# Tuning a minibinder against integration host factor

The starting design was a helical minibinder of 74 residues, modelled against a bacterial integration host factor.

Target sequence: MLSTAIADDQTQQLQALRQANRVRLARAELKRRIAAGTVSASTVVLDCPWEAASMEIGDLLRSQRRWGGARCRRLLVSVGLSENKQLGTLTDRQREVLAAVLEAGAVGASGTAAAGDGEPAGRPRRRELSPV

Starting binder sequence: SKLKEILEALRKQKEEGPSKYSVQLSYYFAYLYPNGALEDIRSSLLSTYANIESDEELDKFVQYIIEKLEKELQ

Predicted complex (target, then binder):
């Protein structure tokens, strides 16, 4: 008759498939939020939520609007990281450096990259709110 | 000047010890990198810092940056 061990194996396989699908769907949603600007890439690097741990740094960077391959490569060369390295494998220092550079570039990129059609932002304009 | 503010902050953090270096140092070096300061080491500044593995190496690197900034601000 049917053994409990066979049914137990099928249950473990189904649970593994459901977990993998949960990760895939959550990562897709995370990428959408990054592209929309409702979550910053630097916050994802710092917090490294469970769905991002197996995500490659290159995929994270390219999820941002106006981040193409050349921009991603230049940033990664500057911090000495491979685009194929997974977010969950970063050391604390690598994580902090990457996040800080993204914060610095995101401020400049959100202001100047919006004018990427070849028109530099003429005179710099301070925003009304400043960081503390 | 911003470079003076960073120099003073690095001196203070060095006095407090390596346990205080992590988050603030990353912001300071991220500022120095894109703003042209320390041009002779700019290409390796962030990658060198990011790959330091010991408190001793970190303390020496911070001291090295302090000395570079002191010379640049003379």
């Amino acid at each position: 008759m049917l053994s409990t061990a066979i049914a137990d194996d099928q249950t473990q396989q189904l649970q593994a498939l459901r977990q993998a699908n949960r990760v895939r769907l959550a990562r897709a949603e995370l990428k959408r939020r990054i592209a929309a600007g409702t979550v910053s890439a630097s916050t994802v690097v710092l917090d490294c939520p469970w769905e991002a741990a197996s995500m490659e740094i290159g995929d994270l960077l390219r999820s941002q609007r106006r981040w193409g391959g050349a921009r991603c490569r230049r940033l990664l060369v500057s911090v000495g990281l491979s685009e194929n390295k997974q977010l969950g494998t970063l050391t604390d220092r690598q994580r902090e450096v990457l996040a800080a550079v993204l914060e610095a570039g995101a401020v400049g990129a959100s202001g100047t990259a919006a004018a990427g059609d070849g028109e530099p932002a003429g005179r710099p304009r301070r925003r009304e709110l400043s960081p503390v | 000047s911003k470079l003076k503010e960073i120099l003073e902050a690095l001196r203070k953090q060095k006095e407090e010890g390596p346990s205080k270096y992590s988050v603030q140092l990353s912001y300071y070096f991220a500022y120095l990198y894109p703003n042209g300061a320390l041009e002779d080491i700019r290409s390796s500044l962030l990658s060198t810092y990011a790959n330091i593995e010991s408190d001793e190496e970190l303390d020496k690197f911070v001291q090295y940056i302090i000395e570079k900034l002191e010379k640049e601000l003379q």

The binder sat on the target with its second and third helices. From helix 2, V23, S26, Y27 and A30 covered the target's E96, V97, A100 and V101, while Y33 touched target S78. From helix 3, L46 lay against target V79 and V97, Y49 against R93 and V97, and A50 against V97. Hydrogen bonds joined the backbones of binder S47 and target S78, binder N51 and target Q94, and the backbone of binder I52 and target R93.

All structures and outcomes here came from computer prediction, and none was measured in an experiment. Each variant made swaps in the binder and was compared with the baseline, the best design up to that point.

## L46T

Swapping L46 for threonine gave a predicted loss. Leucine had spanned the target's V79 and V97, but threonine reached only V79. The binder shifted, and its A30 left target A100 and V101. A shorter, more polar side chain probably suited this nonpolar patch less well.

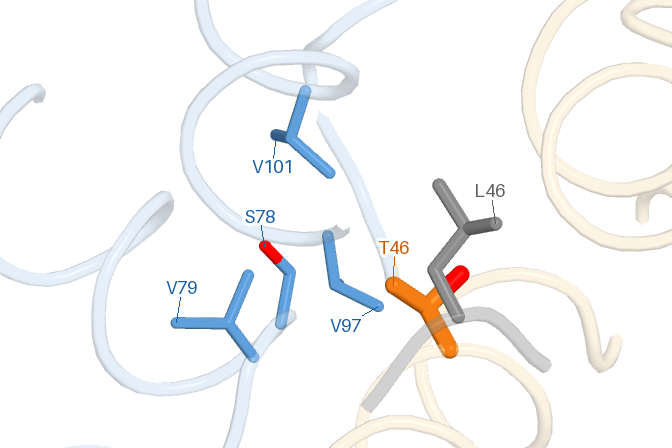
L46T near target V79 and V97, with the old binder laid onto the new pose, the old side chain gray, the new one orange and target residues blue. Throughout, dashed lines are the polar contacts of just the one model drawn; the text follows the consensus of the predictions, so the two can differ.

## S22R, V23Y, S47L and A50M

Together, S22R, V23Y, S47L and A50M brought a large predicted loss. No reliable binding pose emerged. Every swap added bulk, including where the small S47 and A50 had met target V79 and V97, so crowding is a possible cause.

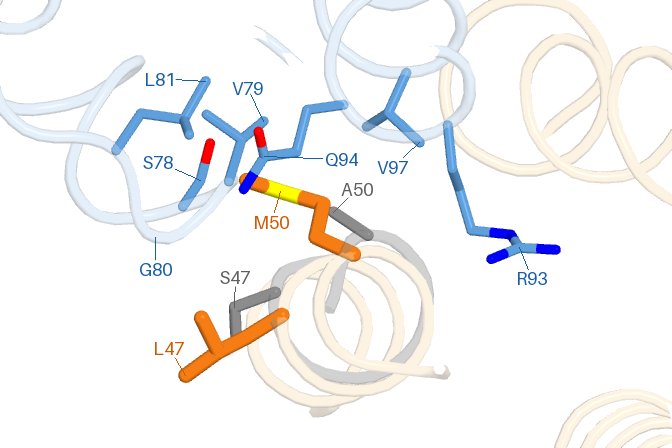
A50M and S47L laid onto the earlier pose, near target S78, V79 and V97.

## Y27R, L46K, I52S and E53Y

The variant with Y27R, L46K, I52S and E53Y also showed a large predicted loss, and it could not be placed with confidence. Lysine would bring a charge to the target valines that L46 had covered, which may have been costly, though the other swaps could share the blame.

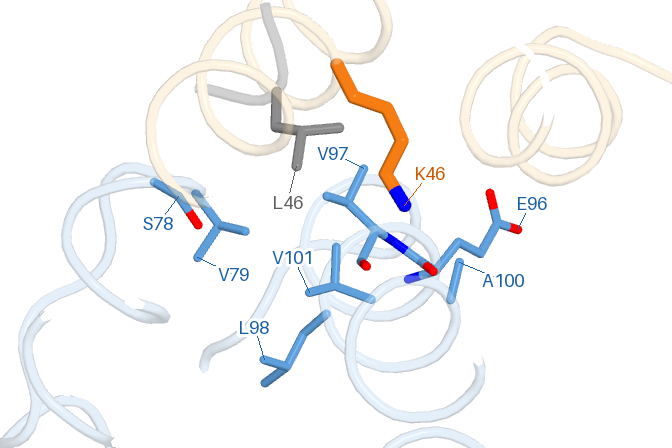
L46K laid onto the earlier pose, near target V79 and V97.

## S47K, Y49F, N51R and I52K

Combining S47K, Y49F, N51R and I52K led to a large predicted loss, with no dependable pose. The old residues had met the target's S78, V79, R93, Q94 and V97. Added positive charge near target R93 might have been unfavorable.

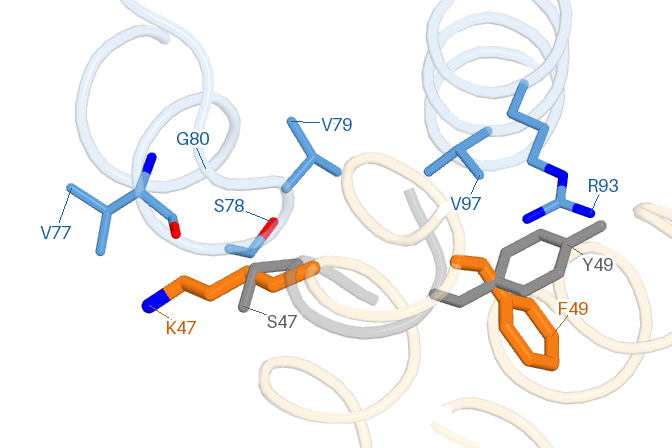
S47K and Y49F with target S78, V79, R93 and V97.

## S22R, A30F, Y33L and S47Y

For S22R, A30F, Y33L and S47Y, the predicted loss was large and the binder's position uncertain. A30 and S47 had fitted against target A100, V101 and V79, where aromatic rings may have lacked room.

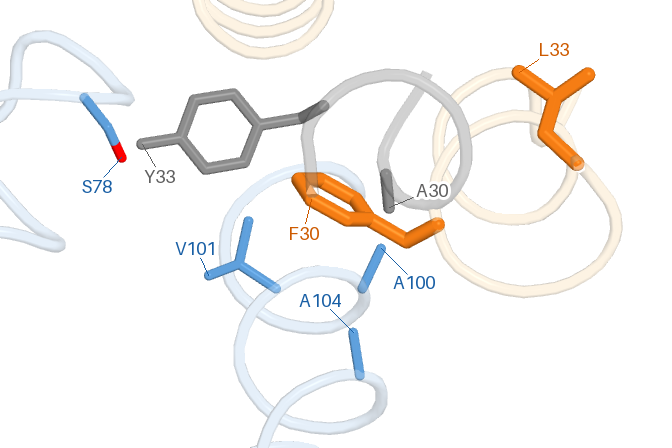
A30F and Y33L with target S78, A100, V101 and A104.

## R11K and Y27K

Pairing R11K with Y27K produced a large predicted loss and left the pose unresolved. R11 had made no lasting target contact, whereas Y27 had rested on target A100. Removing the ring was the likelier cause, although it was not tested alone.

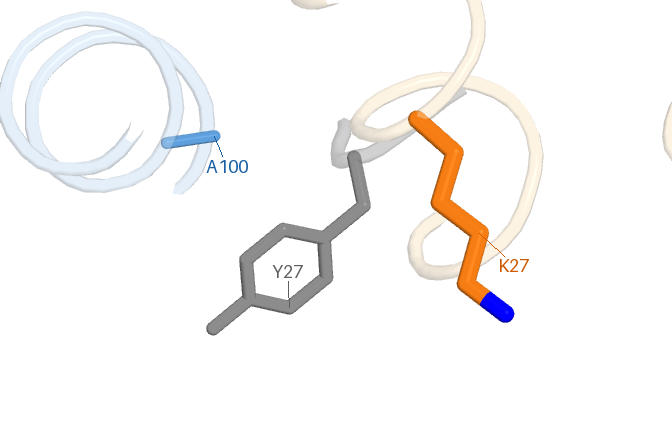
Y27K laid onto the earlier pose, near target A100.

## V23K

V23K yielded a predicted gain. Like valine, lysine lay against the target's E96, though the pose shifted. Its positive charge plausibly complemented the glutamate, but no salt bridge was seen. This variant became the baseline.

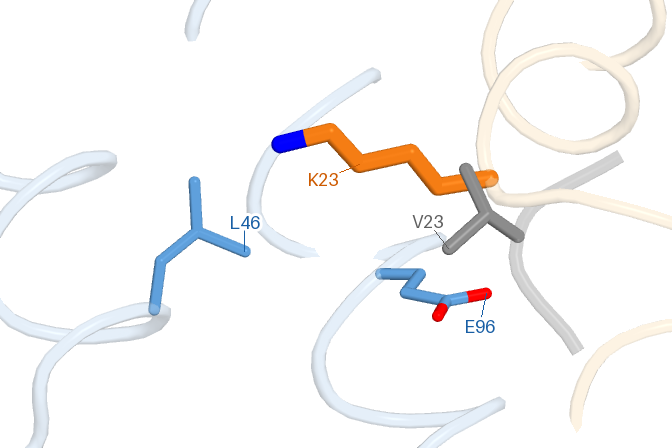
V23K with the target's L46 and E96.

## Y27K and L46I

A large predicted loss followed Y27K and L46I, with no credible pose. In the new baseline, Y27 touched target A100 and E103 and hydrogen-bonded to the latter. Lysine's potential attraction to E103 did not rescue a variant that also reshaped the side chain over target V79 and V97.

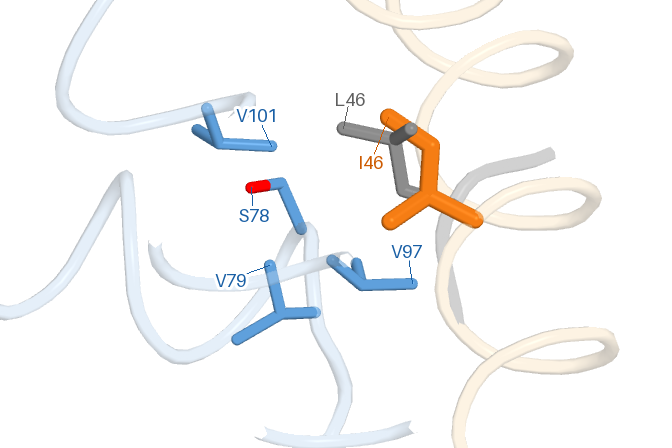
L46I with target S78, V79, V97 and V101.

## N35Y and L46I

N35Y with L46I resulted in a large predicted loss. Position 35 had no steady target contact before or after. In a shifted pose, I46 kept target V79 and picked up S78 but lost V97. Isoleucine is as nonpolar as leucine but branches nearer the backbone, suggesting that shape mattered, though N35Y may have contributed.

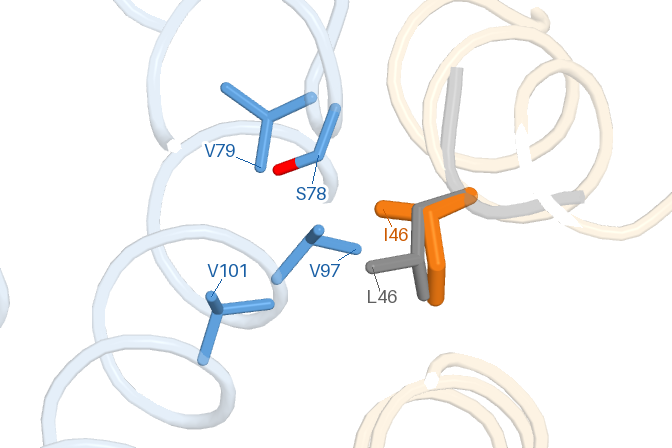
L46I with target S78, V79, V97 and V101.

## K23L and Y27M

With K23L and Y27M came a large predicted loss, and no trustworthy pose. The pair removed both the positive charge beside target E96 and the hydroxyl that had bonded to target E103. Either could have mattered.

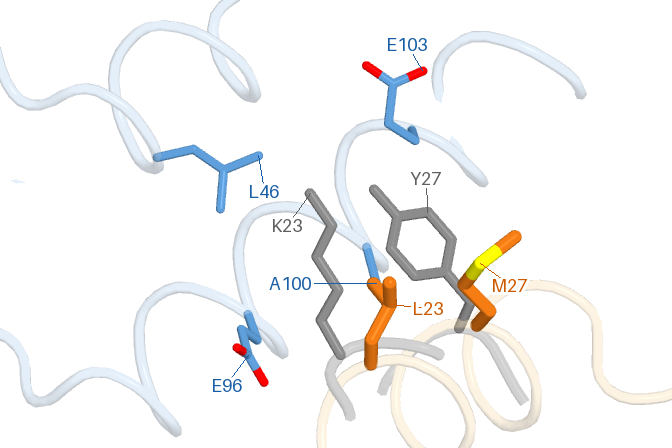
Y27M and K23L with target E96, A100 and E103.

## Y27N and I52W

Y27N and I52W caused a large predicted loss, leaving the binding arrangement unclear. Asparagine offered less surface than tyrosine to cover target A100. I52 had bonded to target R93 through its backbone, a link that bulky tryptophan might have disturbed.

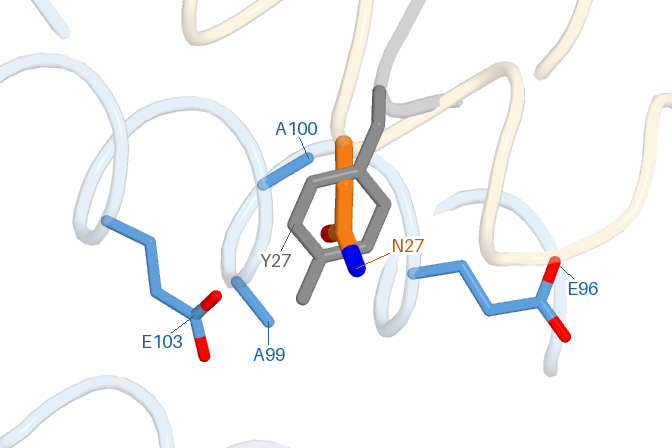
Y27N laid onto the earlier pose, near target A100 and E103.

## Y27H, G36E, S47L and E53T

The set Y27H, G36E, S47L and E53T registered a large predicted loss, again without a firm pose. G36 and E53 had made no regular target contact. Suspicion therefore fell on the smaller ring near target A100 and E103 and the added bulk beside target S78 and V79.

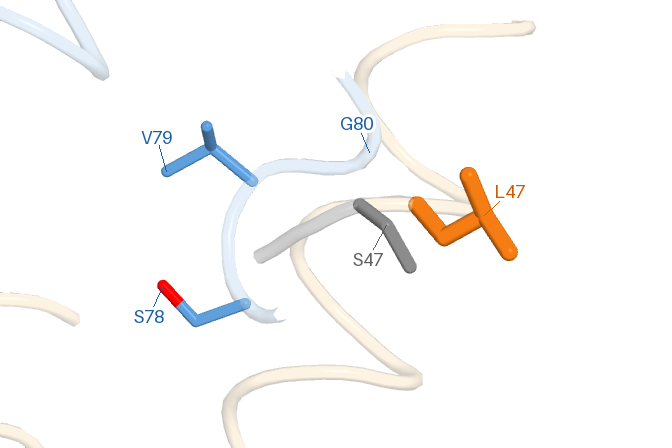
S47L laid onto the earlier pose, near target S78, V79 and G80.

## P34M and S44K

P34M and S44K delivered a large predicted gain. Proline had made no steady target contact, but in the shifted pose methionine reached target A104. Position 44 stayed off the interface. The added nonpolar contact is a plausible explanation, and replacing proline may also have eased helix 2, but neither swap was tested alone. Both entered the baseline.

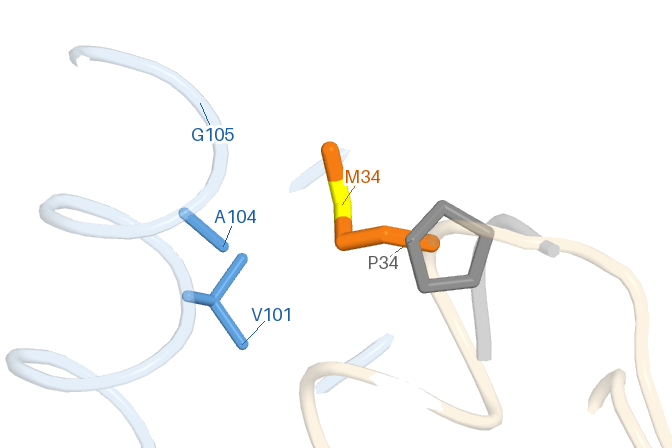
P34M with target V101, A104 and G105.

## Q13A, E15K, G36N and N51Y

Adding Q13A, E15K, G36N and N51Y gave a predicted gain. Only position 51 touched the target: asparagine had bonded to Q94, whereas tyrosine lay on G80 and hydrogen-bonded to its backbone. Glycine leaves its backbone exposed, which may suit a flat ring with a hydroxyl.

Elsewhere, binder S22 gained a hydrogen bond to target E96, binder L46 reached S78, and binder I52 settled against R93. Binder K23 and Y27 lost their contacts with E96 and E103, respectively. No single swap could be credited, and all four were carried forward.

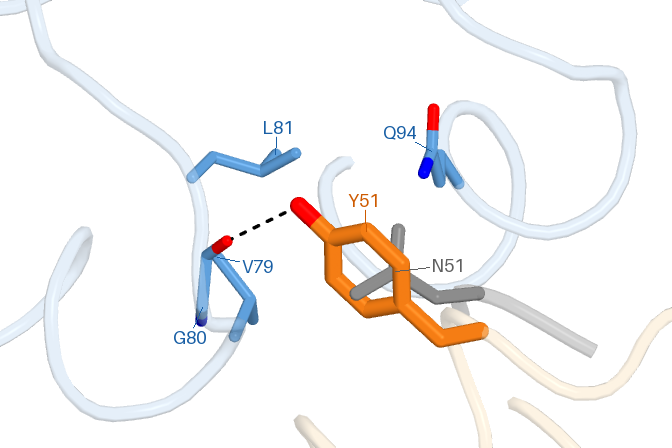
N51Y with target V79, G80, L81 and Q94.

## Y49F

Y49F left predicted binding essentially unchanged. Phenylalanine lay against target R93 and V97 as tyrosine had, suggesting that the hydroxyl was dispensable. The pose shifted and binder K2 and Y31 met target L129, without net benefit. The baseline kept Y49.

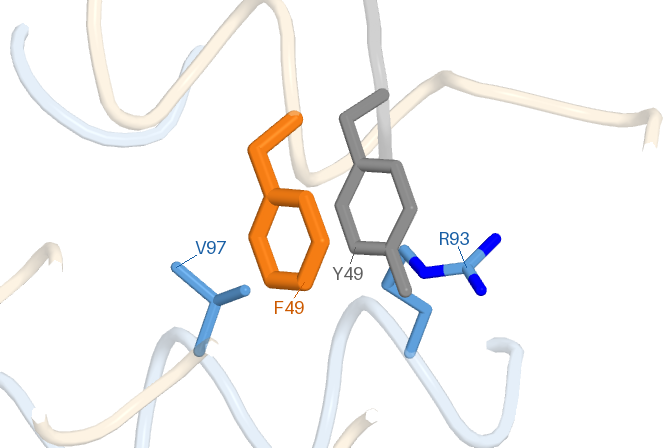
Y49F with target R93 and V97.

## S22T and S26N

The swaps S22T and S26N incurred a large predicted loss, and no convincing pose remained. S22 had bonded to target E96, while S26 had nestled against E96 and V97. Even modestly larger side chains may have been too much here.

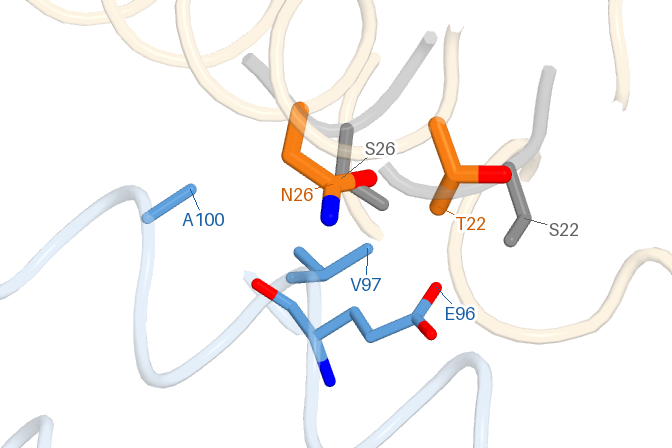
S26N and S22T with target E96, V97 and A100.

## L46F

L46F ended in a large predicted loss. Phenylalanine kept target V79 and V97 and reached V101, but gave up S78. As the pose shifted, binder S26, A30 and S47 lost contact with target V97, V101 and V79, respectively. The ring seemed to win its new contact at its neighbors' expense.

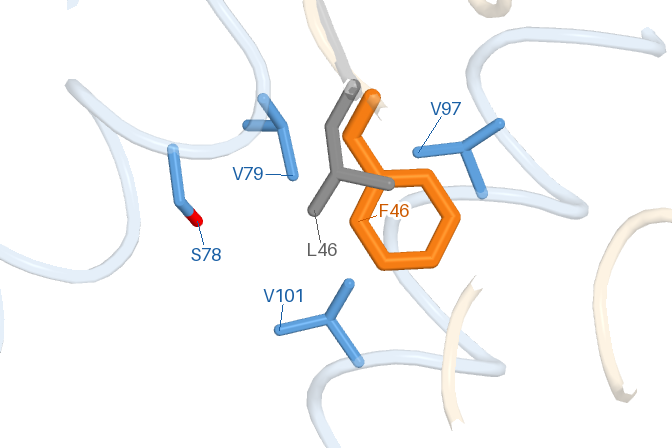
L46F with target S78, V79, V97 and V101.

## The resulting design

The best design carried Q13A, E15K, V23K, P34M, G36N, S44K and N51Y. It showed a large predicted gain over the start, with a confidently modelled interface.

Final binder sequence: SKLKEILEALRKAKKEGPSKYSKQLSYYFAYLYMNNALEDIRSKLLSTYAYIESDEELDKFVQYIIEKLEKELQ

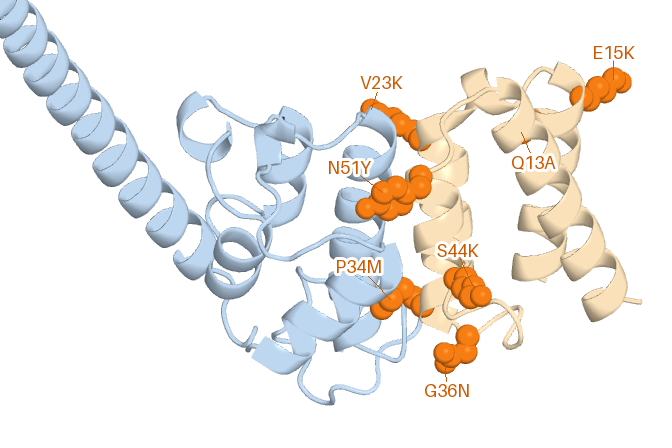
The whole final complex, with the target pale blue, the binder pale orange and side chains that differ from the start as orange spheres.

## What this target wants from a binder

The predictions favored a close fit over the target's V79, V97, A100 and V101. Leucine suited binder position 46 best, while threonine, phenylalanine and variants containing isoleucine or lysine fared worse. Around it, the predictions favored keeping S22, S26, A30 and S47 small, though that evidence came from combined swaps. Position 49 accepted either tyrosine or phenylalanine against target R93 and V97, beside the retained contacts of binder I52 with R93 and binder Y33 with S78.

At the edges, the favored designs had methionine at 34 reaching target A104 and tyrosine at 51 on target G80, each introduced with other swaps. Lysine at 23 gave a predicted gain alone, although its contact with target E96 did not persist. Binder Y27 appeared worth keeping: it was not a steady contact in the final model, yet every combination replacing it lost a reliable pose. Above all, the predictions argued against extra bulk or charge over the target's central valines.